Student: The target is an HPt domain-containing protein from Brevundimonas.

Target sequence: MKPDPLAPLRTKFRERTIDDAQRLRDAAAAGDRGRPDAERIVHGLAGSAGMFGFEDLGDAAGALDRRFAERNPPSREEILALAARIERALGRHS

Starting nanobody, numbered sequentially along the chain: QVQLVESGGGLVQAGGSLRLSCGASGTISDIIIEGWYRQASGKQRELVASIASTGSTAYADSVKGRFTISRDNAKNTVYLQMNSLKPEDTAVYYCKALRLRDDYWDGYWGQGTQVTVSS

Predicted structure:
């Protein structure tokens, strides 16, 4: 395994993004009141994950981010699926 | 609203060098990481170099040893020094900055600058 000079920053990204998974679950549970929070979290993940080496996660978030931009917001189930994806990708290594 | 602006792109022969600059129209507080992406025609955008606010850097394997990212804090400018350029480095190069604001990731992109490396 080669050294990763950004390892501390990737660790902080992982910890914060695991928190985002819970925030997405809370937003989904809140219905319309949670939608703005879900949108901002999705948008932030779409823009950030690739810079920290999580391109697959960034792509998944990006697909949902485009749905918000197209006025075709993701369903509650799609938001929960992103939360689960985060938990699977990051929870094992935090 | 702060915008990022790239400069320094152009046409260069293989083996040559270019230095890209990325400035901001204002101040972005709490920057966590900045970087350069590139997108060749018909390909996905790829991260080629990044620099954390701590000064730590990382590079894509395809550019290691040839590209150097740096930051001049007094000028609030990020640079990408590109040496030993190859035709496969031809792409639009974008700078990007990320910060955390109010517990959300907040990203800023430039509009891009074309780099063309002729054989």
């Amino acid at each position: 395994m080669k050294p990763d000079p950004l390892a501390p920053l990737r660790t902080k990204f992982r910890e914060r993004t695991i928190d985002d998974a819970q925030r997405l679950r809370d937003a989904a549970a809140a219905g319309d009141r949670g939608r703005p929070d879900a949108e901002r979290i999705v948008h932030g993940l779409a823009g950030s994950a690739g810079m920290f080496g999580f391109e697959d996660l960034g792509d998944a978030a990006g697909a949902l981010d485009r749905r918000f931009a197209e006025r075709n917001p993701p369903s509650r189930e799609e938001i929960l699926a992103l939360a689960a994806r985060i938990e699977r990708a990051l929870g094992r290594h935090s | 609203q702060v915008q990022l602006v790239e400069s320094g792109g152009g046409l260069v022969q293989a083996g040559g060098s270019l230095r890209l600059s990325c400035g901001a129209s204002g101040t972005i507080s709490d920057i966590i990481i900045e970087g350069w992406y590139r997108q060749a025609s018909g390909k996905q955008r790829e991260l080629v170099a990044s620099i954390a606010s701590t000064g730590s850097t990382a590079y894509a394997d395809s550019v290691k040893g040839r590209f150097t990212i740096s930051r001049d804090n007094a000028k609030n400018t990020v640079y990408l020094q590109m040496n030993s350029l190859k035709p496969e480095d031809t792409a639009v190069y974008y700078c990007k900055a990320l910060r955390l604001r109010d517990d959300y990731w907040d990203g800023y992109w430039g509009q891009g600058t074309q780099v063309t490396v002729s054989s």

Tutor: Every structure and outcome here is a computed prediction, with no affinity measurement behind it.

Student: What does D103E/Y104W do in the binder's CDR3?

Tutor: It gives a predicted loss against the starting design. D103 forms a salt bridge with the target's R16, and its backbone hydrogen-bonds to R16 and R23. The longer E103 moves the salt bridge to R23 and keeps the backbone bond only with R16. W104 still rests against the target's R40 and I41, but lacks the tyrosine's hydrogen bond to D37. Either substitution could be responsible.

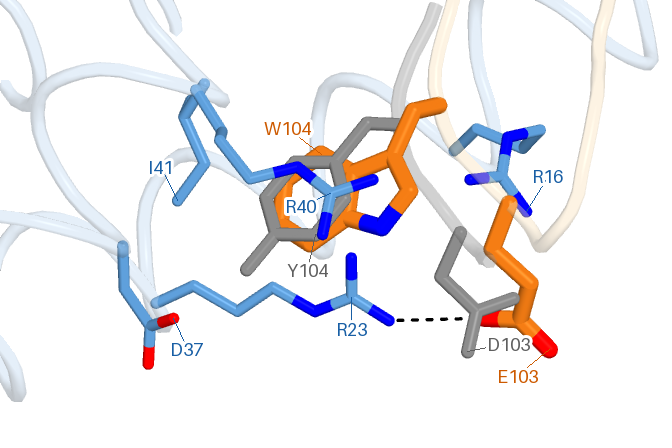
D103E/Y104W near the target's R16, R23, D37, R40 and I41, with old side chains gray, new ones orange and target residues blue. Only one of the repeated predictions is pictured each time, with dashes for its possible hydrogen bonds; only those that persist from model to model count as bonds in the text.

Student: How about K96Y/D103N, also in CDR3?

Tutor: The predicted effect is negative, and the binder shifts on the target. K96 hydrogen-bonds to the backbone of the target's G47 and lies against M51. Y96 bonds instead to the backbone of G44 and S48, and touches G47, S48 and M51. The neutral N103 has no lasting contact, and the binder's D61 loses its salt bridge to the target's K2. Giving up these charge pairs may outweigh the tyrosine's contacts.

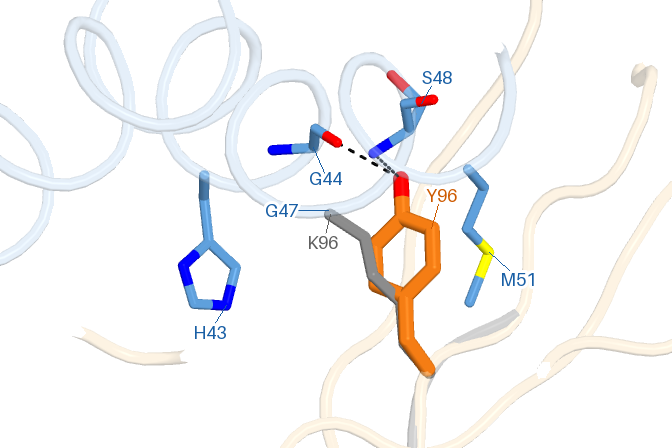
K96Y near the target's G44, G47, S48 and M51, with the old binder laid onto the new pose.

Student: What happens with A58H in CDR2?

Tutor: The modelled interface deteriorates sharply. Alanine and histidine both touch the target's L6, and the binder's Y104 even adds contact with R23, so the contacts don't explain it. A larger, more polar side chain may sit poorly beside that leucine.

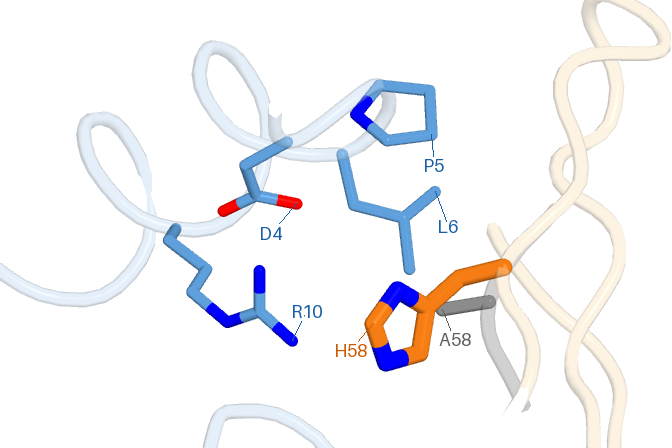
A58H beside the target's D4, P5, L6 and R10.

Student: And Y104M alone?

Tutor: That is a predicted loss. Methionine keeps contact with the target's R40 but gives up I41 and the hydrogen bond to D37. Next door, the binder's D103 loses its backbone bond to R23. This single substitution suggests that the site suits tyrosine's pairing of a flat ring with a hydroxyl.

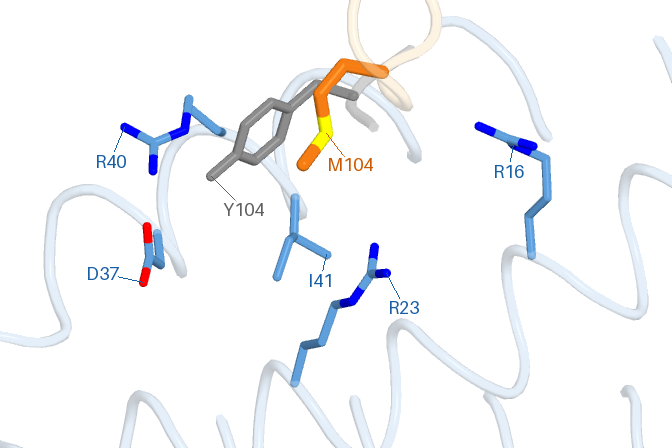
Y104M among the target's R23, D37, R40 and I41.

Student: What comes of L98I/Y104L in CDR3?

Tutor: The modelled interface deteriorates. I98 touches the target's S48, M51 and F52, as leucine does. L104 keeps R40 and I41 but cannot hydrogen-bond to D37. Elsewhere, the binder's W105 gains a hydrogen bond to T17, while the salt bridge to K2 disappears. The missing hydroxyl is again a suspect, though isoleucine's different branching could also matter.

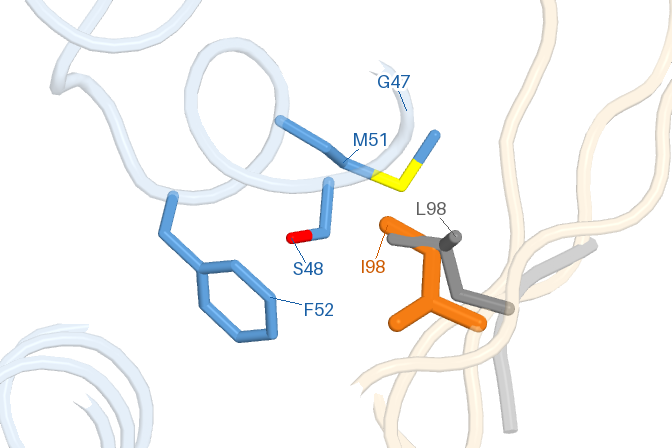
L98I against the target's G47, S48, M51 and F52.

Student: What about W105H, further along that loop?

Tutor: It brings a large predicted loss and a different pose. W105 lies against the target's F13, R16, G44, S48 and F52, while H105 finds no stable partner. The broad tryptophan ring probably anchors the loop in a way the smaller, more polar histidine cannot.

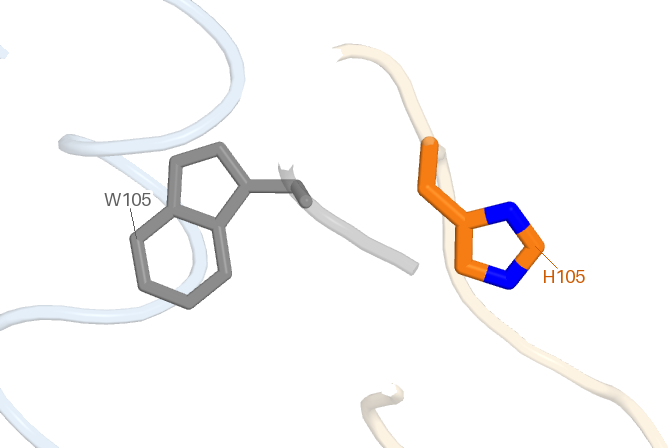
W105H, with the old binder laid onto the new pose and no target residue close enough to draw.

Student: How does A58W/K96H fare?

Tutor: Its predicted effect is strongly negative. W58 still touches the target's L6. H96 stays against M51 but lacks lysine's hydrogen bond to the G47 backbone, perhaps because it is shorter. The binder's Y37 gains a bond to the M51 backbone, which evidently doesn't compensate. Bulk at 58 already looks unfavorable, but this pair cannot divide the blame.

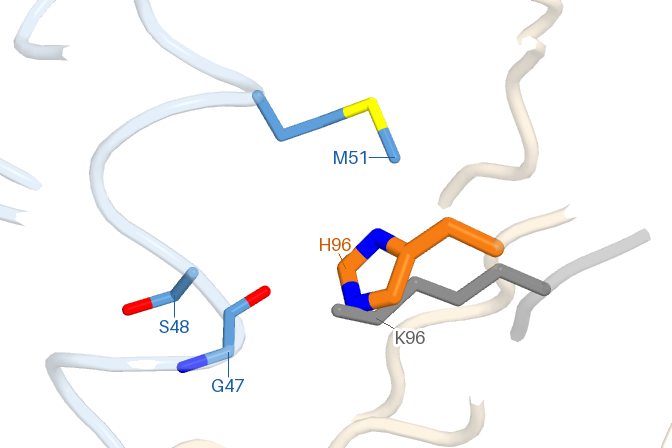
K96H near the target's G47, S48 and M51.

Student: Suppose the substitutions are Y104W/W105D.

Tutor: Then there is a predicted loss, with the binder in another pose. W104 now touches the target's D20, I41 and G44, leaving D37 and R40. D105 keeps none of tryptophan's contacts. A small, charged side chain seems a poor match for the surface around F13 and F52, although both positions change at once.

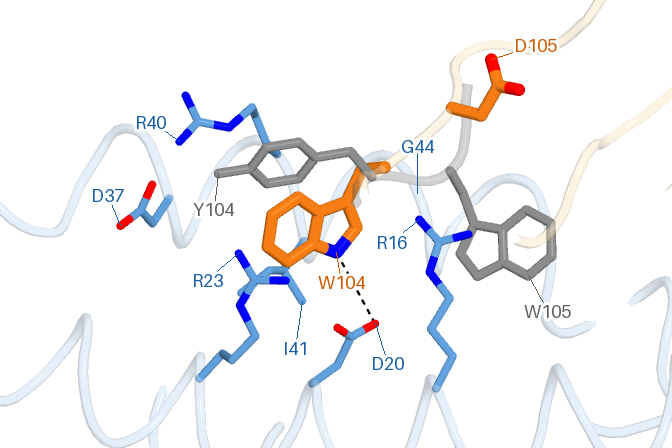
Y104W/W105D with the target's R16, D20, D37, R40, I41 and G44.

Student: What does A52L do in CDR2?

Tutor: The predicted loss is large. A52 only grazes the target's L6 and L9, and with leucine the binder cannot be placed reliably. There may be too little room for a branched side chain, but no dependable structure shows this.

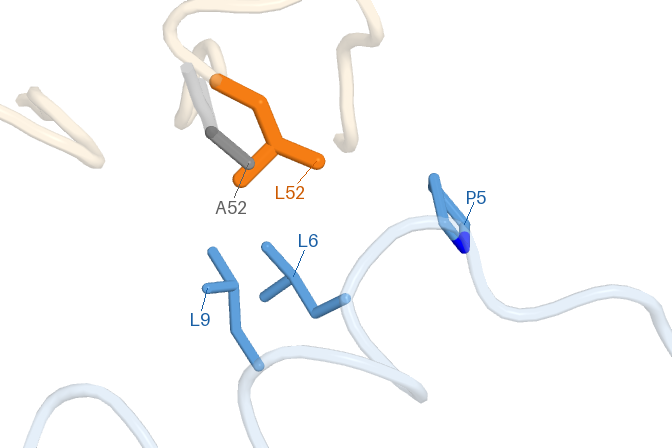
A52L near the target's P5, L6 and L9.

Student: And G35Y in CDR1?

Tutor: The modelled interface deteriorates severely, leaving no trustworthy pose. G35 just brushes the target's M51. Glycine's lack of a side chain may leave space for that methionine, whereas tyrosine could crowd it or disturb the binder's own packing.

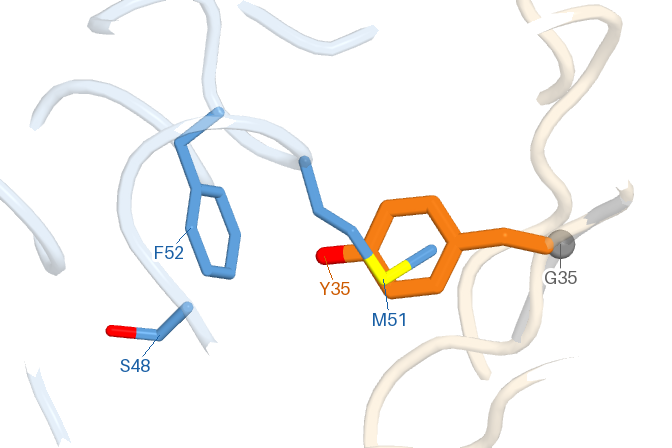
G35Y near the target's S48, M51 and F52, with the variant laid onto the earlier design's pose.

Student: What is the outcome of W105Y?

Tutor: A predicted gain over the starting design, so this becomes the running best. Tyrosine keeps the target's F13, G44 and S48 but lets go of R16 and F52. In CDR1, the binder's I33 picks up L6 while I32 leaves L9. The contacts don't account for the gain. Tyrosine may be broad enough to anchor the loop, unlike histidine or aspartate, yet easier to accommodate than tryptophan.

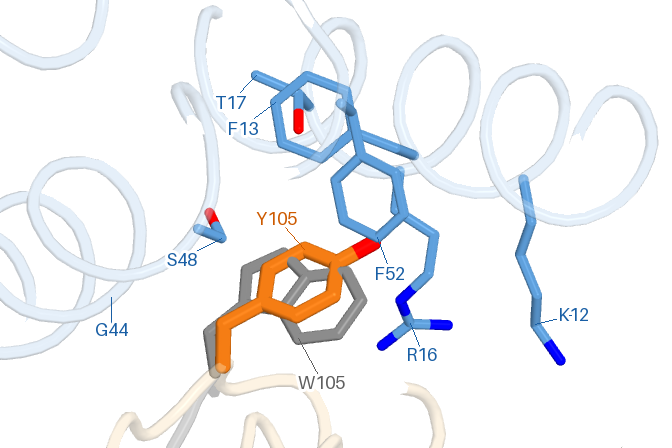
W105Y among the target's F13, R16, G44, S48 and F52.

Student: With Y105 kept, what does I33L/G107S do?

Tutor: The modelled interface improves, and both substitutions join the running best. L33 in CDR1 keeps isoleucine's hydrophobic contacts with the target's L6, M51 and F52, but drops L9. In CDR3, G107 has no steady partner, whereas S107 sits against the target's G47. A small side chain can approach a helix closely where glycine leaves it open. That may help, but neither substitution is tested alone.

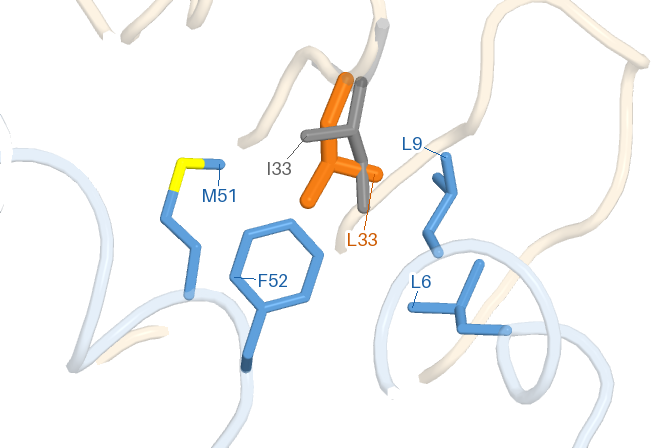
I33L beside the target's L6, L9, M51 and F52.

Student: What about adding E34V/L100F?

Tutor: The predicted effect is positive, making this the running best. Position 34 in CDR1 only skims the target's M51, whether as glutamate or valine. F100 in CDR3 lies against K12 and R16, like the leucine it replaces. The binder's Y104 gains contact with R23, and D103 loses its backbone bond to R16. Aromatic rings pair well with lysine and arginine, and valine removes a charge near a hydrophobic patch, so either could contribute.

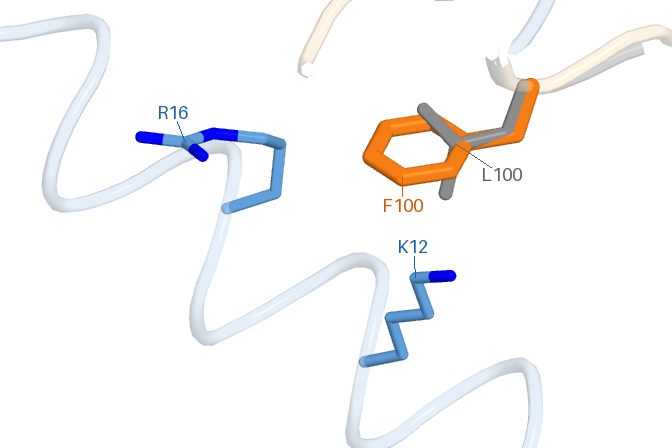
L100F next to the target's K12 and R16.

Student: How does L98F fare on that design?

Tutor: It produces a large predicted loss. F98 keeps the target's S48 and M51 but loses F52, despite being bigger than leucine. The binder also loses the hydrogen bond from S56 to the P5 backbone, K96's packing against G47, and D106's salt bridge with R40. Such scattered losses suggest that the rigid ring keeps the binder from seating properly.

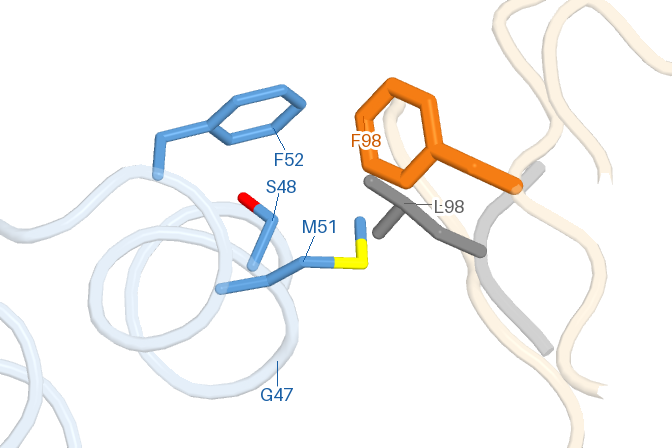
L98F by the target's G47, S48, M51 and F52.

Student: And V34L/Y104S?

Tutor: The predicted effect is negative. L34, like valine, hardly reaches the target's M51. In the running best, Y104 hydrogen-bonds to R23 and D37 and rests against R23 and R40, while S104 merely grazes R40. The binder's D103 trades its backbone bond to R23 for one to R16, F100 leaves R16, and D106's salt bridge goes. Serine has a hydroxyl but probably lacks the reach, though L34 may share the blame.

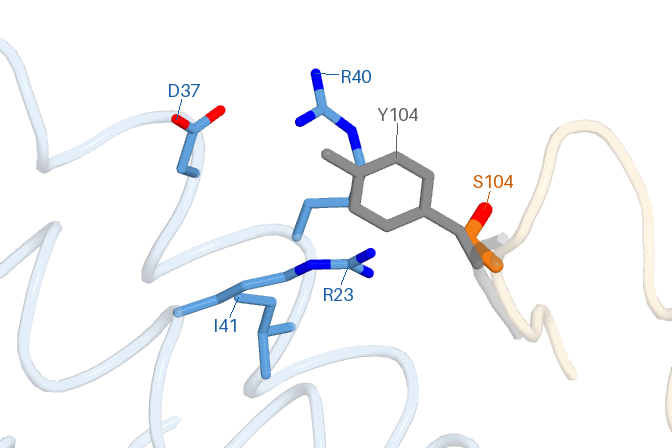
Y104S near the target's R23, D37, R40 and I41.

Student: What happens with Y105W?

Tutor: The modelled interface deteriorates relative to the running best. Tryptophan keeps the target's F13, G44 and S48 and reaches F52, but loses the R16 contact that tyrosine makes in this design. The binder's Y104 also stops packing against R23. Tyrosine is thus preferred to tryptophan in both the starting and the current setting.

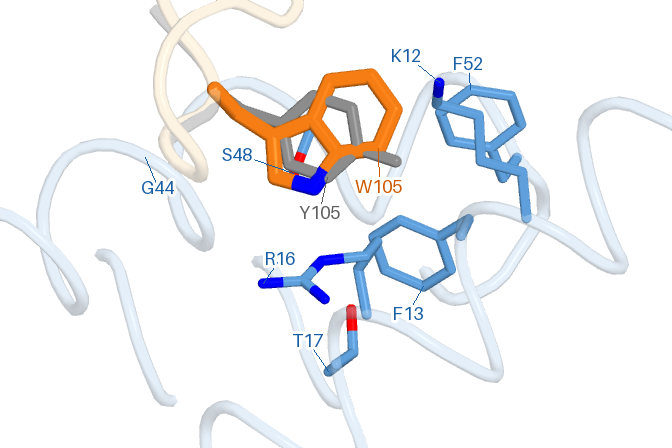
Y105W among the target's F13, R16, G44, S48 and F52.

Student: Which design is best overall?

Tutor: The one carrying I33L/E34V/L100F/W105Y/G107S. It shows a large predicted gain over the start, and its interface is modelled with confidence.

Final sequence: QVQLVESGGGLVQAGGSLRLSCGASGTISDIILVGWYRQASGKQRELVASIASTGSTAYADSVKGRFTISRDNAKNTVYLQMNSLKPEDTAVYYCKALRFRDDYYDSYWGQGTQVTVSS

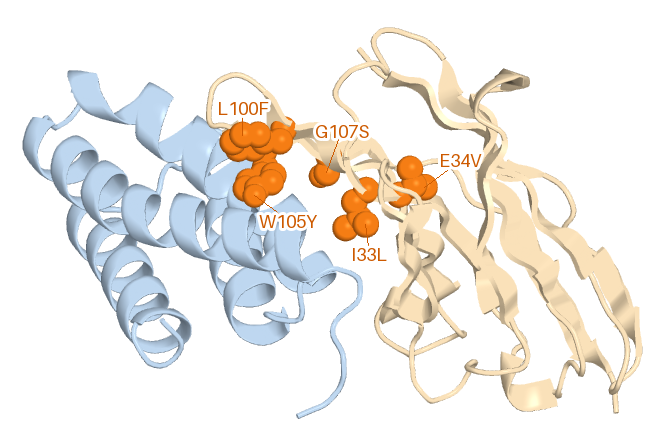
The whole final complex, with the target pale blue, the binder pale orange and side chains that differ from the start as orange spheres.

Student: So what does this target want from a binder?

Tutor: The predictions favor hydrophobic cover for the target's L6, L9, M51 and F52, supplied by the binder's I32, L33, L47 and L98. Along the target's helices, they favor tyrosine at 105 against F13 and G44, and tyrosine at 104 bonding to R23 and D37. The best design also pairs D103 and D106 with the target's R16 and R40, and has K96 bonding to the G47 backbone. V34, F100 and S107 suit it, but like L33 they are supported only as parts of pairs.

The predictions argue against bulk at binder positions 35, 52 and 58, phenylalanine at 98, histidine or aspartate at 105, and giving up tyrosine at 104. They favor keeping the small residues small, and placing rings where they can lie along the helices or against the target's long, positively charged side chains.